# Variants of an antibody Fv against Pseudomonas PilZ

The starting design is an antibody Fv with no well-defined position on its target, the pilus assembly protein PilZ from Pseudomonas. All structures and changes in binding described here are computed, not measured.

Target sequence: MSATSVNSPAQLDYGLDTPTGRITRSAECRIGLEQVENDPFCFAIRVPAPLPEDLEQARTLVLRVEGRRLQGTVRHSERLEDDSLRLVVEPD

Starting design: VH: QVQLVQSGAEVKKPGSSVKVSCKASGGTFSDFIIHWVRQAPGQGLEYLGYIFLFFDSDNYNEKFKGRVTITADKSTSTAYMELSSLRSEDTAVYYCARHLVPPLAHLLDYWGQGTMVTVSS VL: DVVMTQSPLSLPVTLGQPASISCRSSQSLVGSSGKSNLYWFQQRPGQSPRRLIYKASNRDSGVPDRFSGSGSGTDFTLKISRVEAEDVGVYYCMQRTQGPSTFGQGTKLEIK

A model of the two together, with the target as the first chain:
Amino acid sequence: MSATSVNSPAQLDYGLDTPTGRITRSAECRIGLEQVENDPFCFAIRVPAPLPEDLEQARTLVLRVEGRRLQGTVRHSERLEDDSLRLVVEPD
Amino acid sequence: QVQLVQSGAEVKKPGSSVKVSCKASGGTFSDFIIHWVRQAPGQGLEYLGYIFLFFDSDNYNEKFKGRVTITADKSTSTAYMELSSLRSEDTAVYYCARHLVPPLAHLLDYWGQGTMVTVSS
Amino acid sequence: DVVMTQSPLSLPVTLGQPASISCRSSQSLVGSSGKSNLYWFQQRPGQSPRRLIYKASNRDSGVPDRFSGSGSGTDFTLKISRVEAEDVGVYYCMQRTQGPSTFGQGTKLEIK
């Protein structure tokens, strides 16, 4: 039986593409950490609304939460029914 | 330097259970995913499942669902794999192996020495 | 489950000659980064497996440069440019995708 971590304070550094090049944004927010079912090599985060600017377009992510640093490439993201965003991250 | 040291060889009767331990030293155990893999004599590697210590969650290869249980004791930095209802085809060397979540280049980079489990009448 | 198929299953090689091991997956292993989630392991006689190559082509620390991995998607190759006596053992490819990780059948490398 698996548990989901909820509403932890976190620092996000995320990269995204713009017409003039790749940029990085930083945000502090609360997140829920979630497993990706049947994939121990990936992780997911759930970010409640209101979302940090441009987070839906993130291609890379560095996450600092509960004293841990997690880094990877965003596999996909999905806006959920409660307007939160779930990002599935393939770790580097 | 991370080391994974497993418990000793076991001889078991069909229908019984076996519990193999895997003690980690070095690193931060709560950052590990401990995977379990087995190898029947003269055969290839077969994946059993894992325990993801950060999430306190476990997952199993569907082939073994209902017979395998993977647990851990963070206070002793030890993971365990228990296989029940043993059959002769469960005779194998059982390995634990580490996956270090951050930084993520450390997938299955350290393996235990293996534990021979022999199931015979 | 993703099926991993290796060839050859037995590979006798003369010392100093090249060796090549093929691995094919039943579905694409390309991840979000564009790299393939394919790993190579070496198991010397009587030893635990040792990781050689991660994400198809990246050599692990301490692995000699005579080992190289290539391929993407479904077809992968492990090459040893000049086989040495210490290379004897069984080589496995492994995938990691959604679902259980699976291994190829193994390729036994022997010196003839």

Binder residues carry H: for the heavy chain or L: for the light chain, and target residues have no prefix. Numbering is sequential along each chain. Each round mutates the best design so far, called the reference, and is compared with it.

1. H:D31W + H:H99L is predicted to make the Fv bind worse. Hydrophobic side chains replace polar ones in CDR-H1 and CDR-H3, but neither design can be placed reliably on PilZ, so contacts cannot explain the loss.

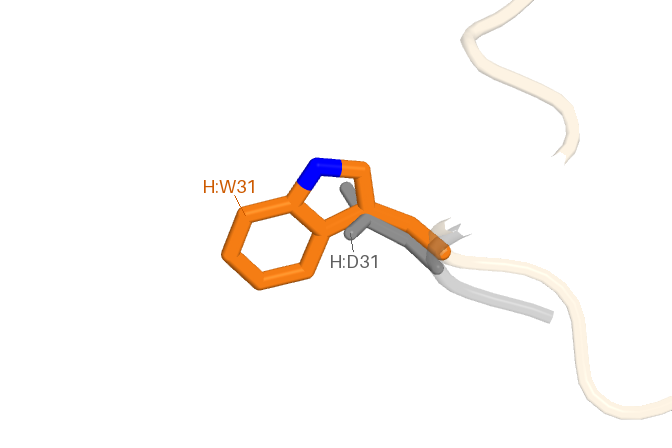
H:D31W, with the old binder overlaid on the new pose and no target residue near enough to draw; close-ups show old side chains in gray, new ones in orange and target residues in blue. These views use one predicted model apiece and draw its polar contacts as dashes; the text goes by what most predictions agree on, which may be fewer bonds.

2. Assuming the binder acquires H:H99M + L:Q98Y, the complex is expected to be less stable. These changes to CDR-H3 and CDR-L3 leave the pose unresolved, and the cause is again unclear.

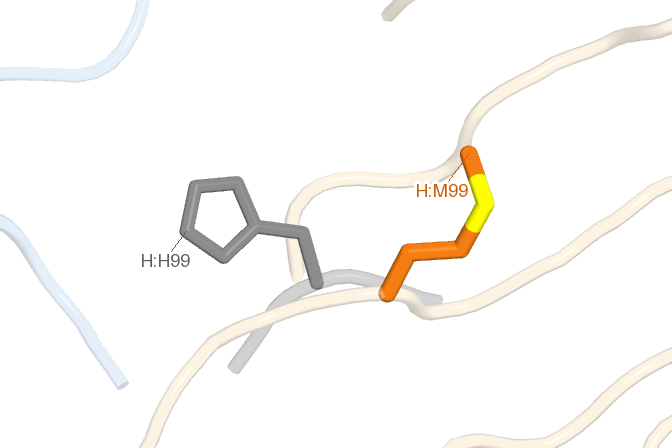
H:H99M, with the old binder overlaid on the new pose and no target residue within drawing range.

3. After H:P103S, predicted affinity improves, and this variant becomes the reference. The Fv now has a defined pose, in which the CDR-H3 serine only grazes D92. So faint a contact suggests that the benefit lies in removing proline, perhaps freeing the neighbouring H:L104 to form its backbone hydrogen bond with D92.

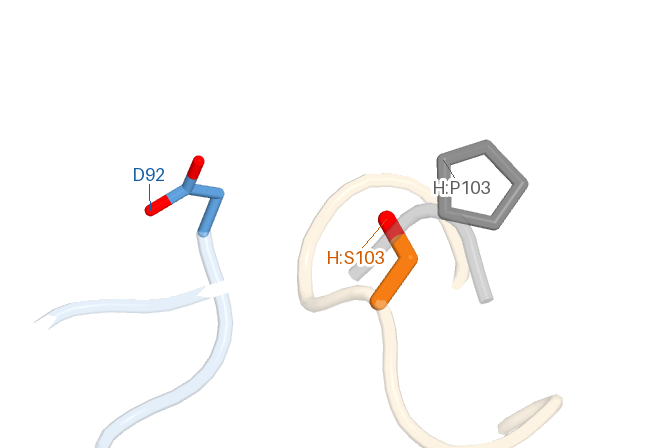
H:P103S beside target residue D92.

4. When it comes to H:L104R + L:S33T, modelled binding gets far worse. In the reference, H:L104 rests against F41, while L:S33 in CDR-L1 merely brushes T73 and E90. The variant has no dependable pose. Placing a charge against the F41 ring is the likelier cause, although the mutations are not tested separately.

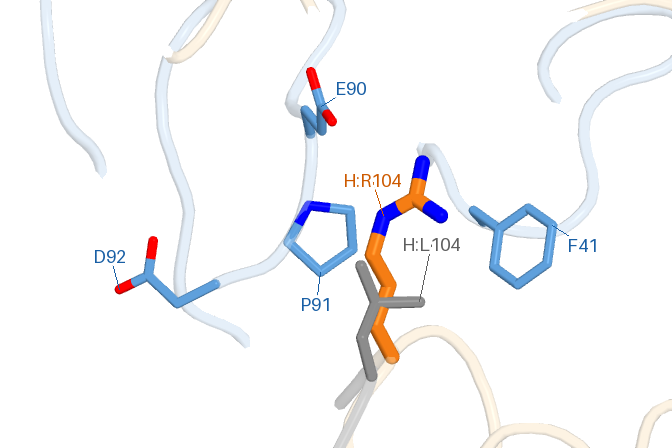
H:L104R with target residues F41, E90, P91 and D92.

5. H:F52I + L:S32A leaves predicted binding about the same, and the reference stands. Isoleucine preserves the CDR-H2 contact with P40. Alanine gives up the serine's side-chain hydrogen bond to E90, but keeps the backbone one, still lies against T73 and E90, and also meets R75. New contacts may compensate: H:L104 reaches P91, and L:R96 forms a salt bridge with D39.

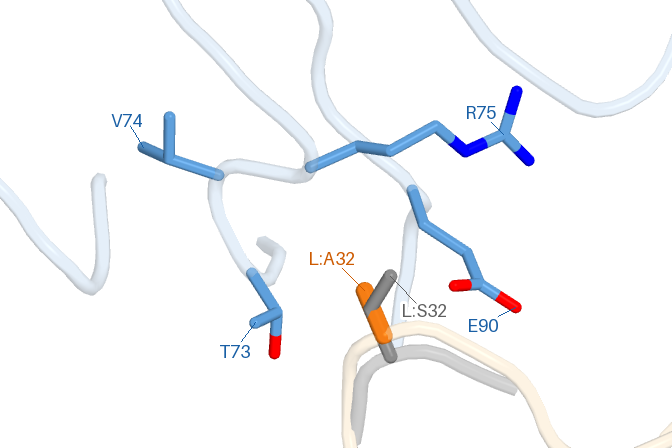
L:S32A with target residues T73, V74, R75 and E90.

6. With H:F55V + L:R96S, the complex is expected to be far less stable. H:F55 in CDR-H2 ordinarily covers A3, L33, E34 and Q35, and L:R96 in CDR-L3 leans on F41. Shortening both plausibly removes packing at separate parts of the site, and the variant's placement becomes uncertain.

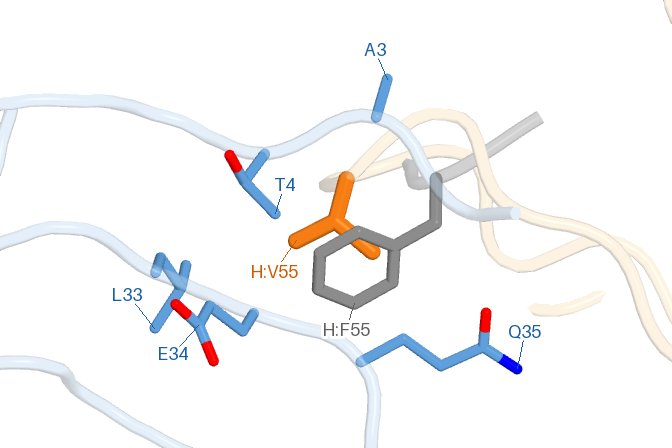
H:F55V with target residues A3, T4, L33, E34 and Q35.

7. Affinity after H:H99R + L:S32Y is predicted to fall sharply. The reference sets H:H99 against F41 and tucks L:S32 beside T73, hydrogen-bonded to E90, whereas the variant has no clear binding mode. A charge near F41 could be responsible, as could a bulky ring where serine and alanine both fit.

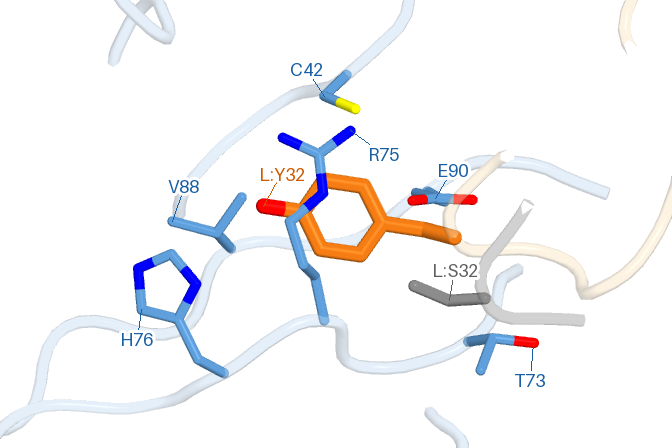
L:S32Y, overlaid on the reference pose, with target residues including T73, R75 and E90.

8. With L:G31K alone, computed binding gets far worse. This CDR-L1 glycine makes only marginal contact with E90, yet the lysine variant cannot be positioned reliably. The loop may need glycine's small size or backbone freedom to present L:S32 to the target.

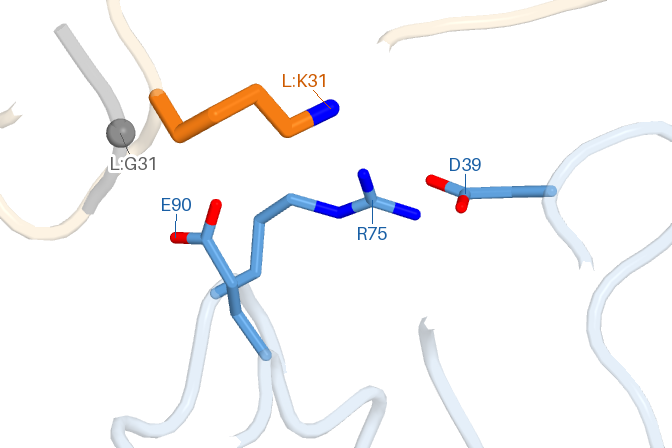
L:G31K with target residues D39, R75 and E90.

9. H:F52R + H:F54N is predicted to make the Fv bind far worse. In the reference, H:F52 lies on P40 and H:F54 on M1 and L33. With polar replacements the pose is no longer defined, probably because neither suits these nonpolar partners.

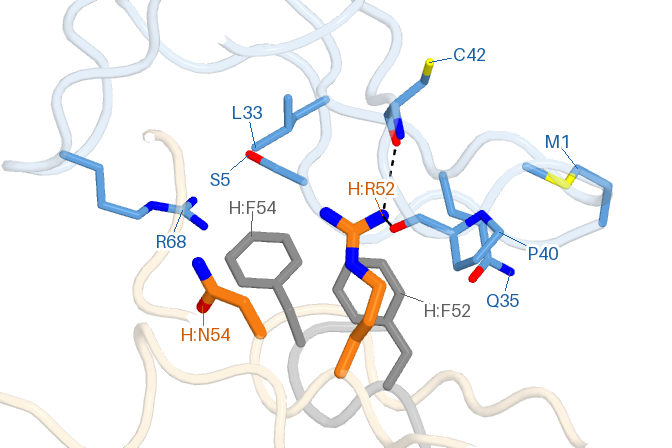
H:F52R + H:F54N with target residues including M1, L33 and P40.

10. If the binder takes on H:L104W + L:R96L, the modelled complex is about as stable as before, and the reference is kept. Tryptophan lies against F41 and P91, trading the backbone hydrogen bond with D92 for a bond to the F41 backbone. L:L96 contacts F41 as arginine does, suggesting that a positive charge is dispensable there.

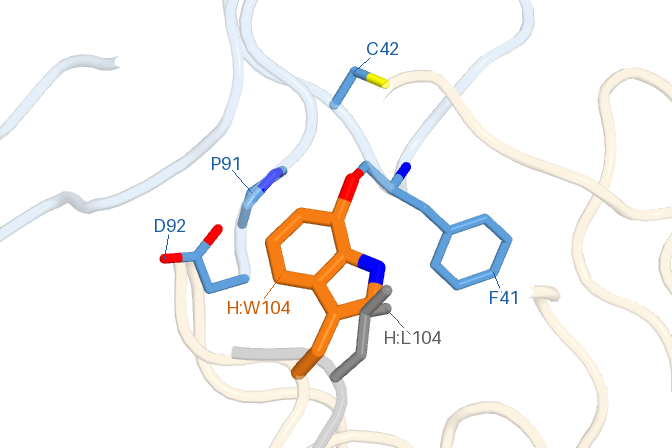
H:L104W with target residues F41, C42, P91 and D92.

11. After H:Y50K + H:F54Y, predicted affinity is greatly reduced. Lysine removes a CDR-H2 ring that sits on P40, and tyrosine adds a hydroxyl to the ring that meets M1 and L33. Either could disturb nonpolar packing, but no trustworthy pose remains to distinguish them.

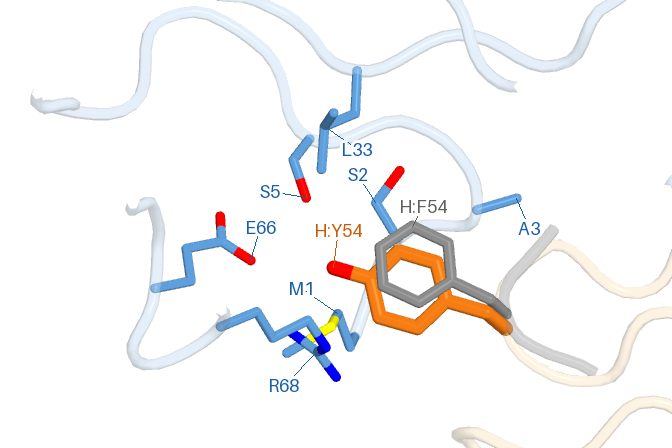
H:F54Y, overlaid on the reference pose, with target residues including M1, L33 and R68.

12. As for H:F54M + L:S101K, modelled binding gets worse. The ring against M1 and L33 gives way to a flexible chain, and a CDR-L3 serine at the edge of F41 becomes charged. The variant's position is uncertain, and either change may contribute.

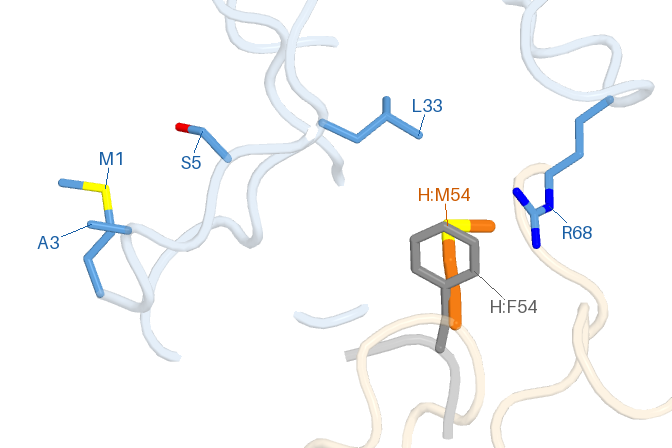
H:F54M with target residues M1, A3, S5, L33 and R68.

13. H:L104W + L:R96D weakens predicted binding. Both residues still touch F41, and tryptophan reaches P91, but it has no hydrogen bond to either D92 or F41. L:S32 loses its packing against T73, although L:K55 gains a salt bridge with E90. This variant differs from that of round 10 only by aspartate instead of leucine at L:96, which suggests that a carboxylate is a poor neighbour for F41.

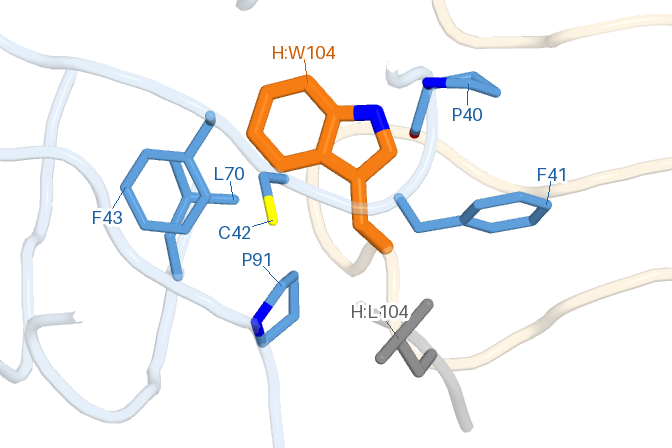
H:L104W, with the old binder overlaid on the new pose, among target residues including F41, F43 and P91.

14. Assuming the binder acquires H:P102Y + L:R96I, the complex is expected to be far more stable, and both mutations enter the reference. Tyrosine retains the proline's contacts with F43 and L70 and extends to L33 and R68, while isoleucine offers F41 a wholly nonpolar partner. H:L104 also reaches P91, and H:A105 forms a backbone hydrogen bond with D92. Broader hydrophobic contact is a reasonable explanation, though neither mutation can be credited alone.

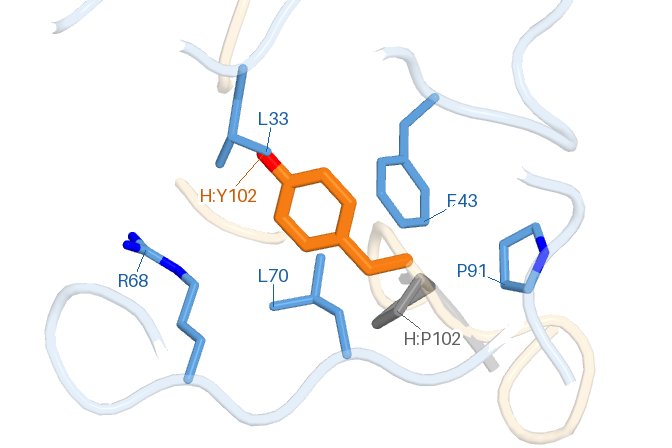
H:P102Y with target residues L33, F43, R68, L70 and P91.

15. Affinity after H:L107V + L:S101I is predicted to improve, and the pair is carried forward. Valine maintains the CDR-H3 contact with F41, and isoleucine presses on the ring that serine only skims. H:H99 gains contact with P40, while the hydrogen bonds from H:A105 to D92 and from L:K55 to P91 disappear. Fuller enclosure of F41 appears to outweigh those losses.

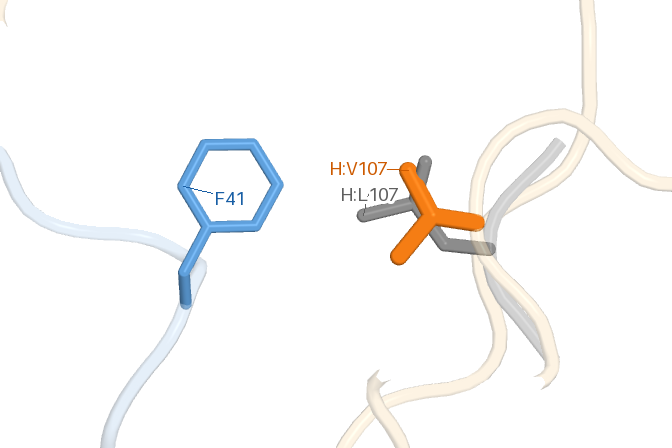
H:L107V beside target residue F41.

16. When it comes to H:V101F + H:Y102E, computed binding gets better, giving a new reference. Valine has no consistent target contact, but phenylalanine reaches F43 and L70. Glutamate gives up F43, stays against L70 and forms a salt bridge with R68, so the neighbours seem to divide the nonpolar and charged surfaces between them. Elsewhere, H:N59 meets N38 and H:S103 hydrogen-bonds to the D92 backbone, while H:I33 leaves P40 and H:H35 leaves F41.

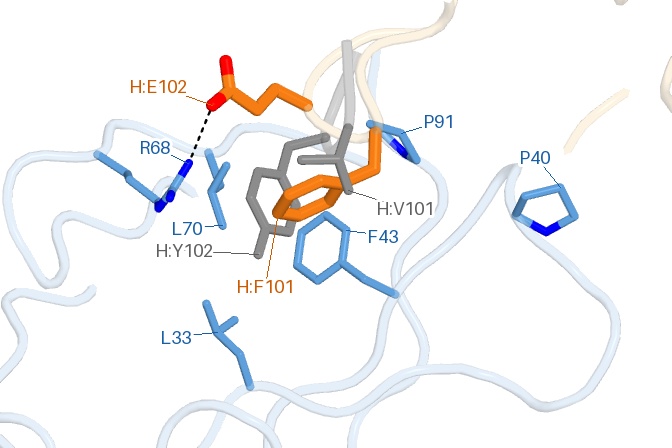
H:V101F + H:Y102E with target residues including F43, R68 and L70.

17. H:H99I is predicted to make the Fv bind worse. Histidine touches both P40 and F41, whereas isoleucine keeps only F41. H:I33 regains P40, but H:N59 loses its packing against N38, as does H:F101 against L70. Histidine's shape or polarity may help to seat CDR-H3, consistent with the losses when it is replaced in rounds 1, 2 and 7.

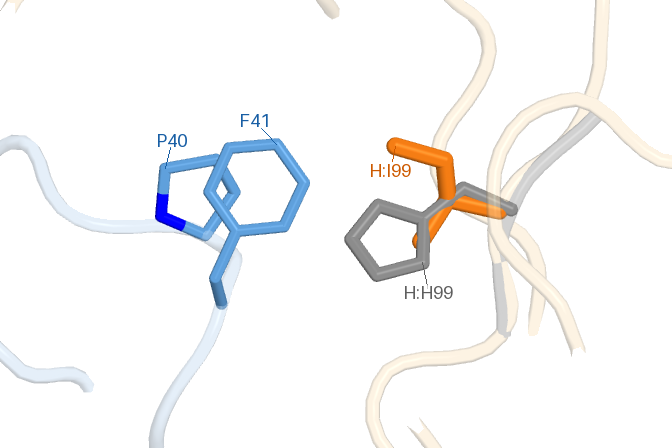
H:H99I with target residues P40 and F41.

18. With H:S103N + L:I96V, the complex is expected to be about as stable as before, so the reference stays. Asparagine loses the serine's hydrogen bond and only brushes P91 and D92, while valine remains on F41. L:K55 gains contact with D92, and H:F101 loses L70. This tolerance fits the idea that the absence of proline at H:103 matters more than serine itself.

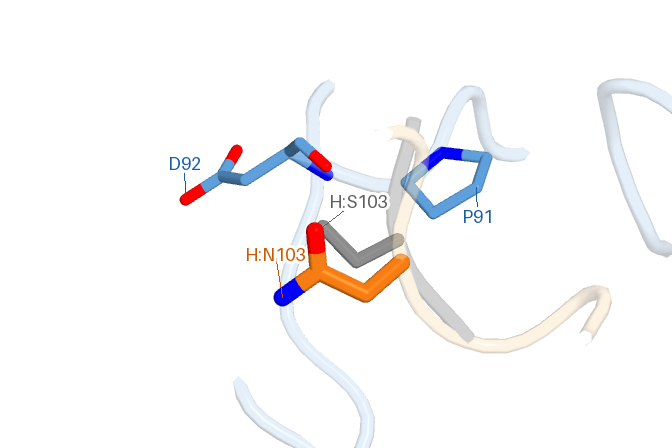
H:S103N with target residues P91 and D92.

The best design overall is that of round 16, which differs from the start by H:V101F + H:P102E + H:P103S + H:L107V + L:R96I + L:S101I. It is predicted to bind far better than the starting design, and its interface is modelled with confidence.

Final design: VH: QVQLVQSGAEVKKPGSSVKVSCKASGGTFSDFIIHWVRQAPGQGLEYLGYIFLFFDSDNYNEKFKGRVTITADKSTSTAYMELSSLRSEDTAVYYCARHLFESLAHVLDYWGQGTMVTVSS VL: DVVMTQSPLSLPVTLGQPASISCRSSQSLVGSSGKSNLYWFQQRPGQSPRRLIYKASNRDSGVPDRFSGSGSGTDFTLKISRVEAEDVGVYYCMQITQGPITFGQGTKLEIK

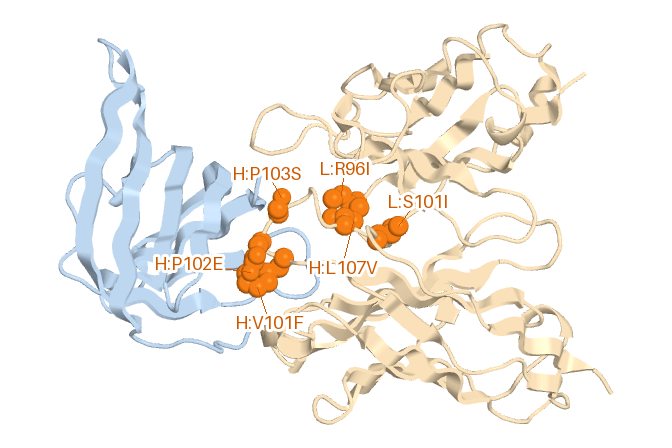
The whole final complex, with the target in pale blue, the binder in pale orange and side chains that differ from the start as orange spheres.

The predictions favor a largely nonpolar enclosure for F41, built from H:L104, H:V107, L:I96 and L:I101, with histidine kept at H:99. Beside it, H:Y50 and H:F52 cover P40, H:F54 and H:F55 lie over L33, and H:F101 meets F43 and L70. Polar contacts complete the site: the acidic H:D31 and H:E102 pair with R68, H:S57 and H:N59 hydrogen-bond to Q35 and N38, the small L:S32 engages E90, and H:S103 and the H:L104 backbone hold D92.

Some hydrophobic exchanges appear tolerable at H:52, H:104 and L:96. The predictions disfavor proline at H:103, lysine at L:31, isoleucine at H:99 and aspartate at L:96. Less certainly, because the evidence comes from paired mutations, they also argue against introducing positive charges around P40 and F41, adding bulk at L:32, and replacing the phenylalanines at H:54 and H:55.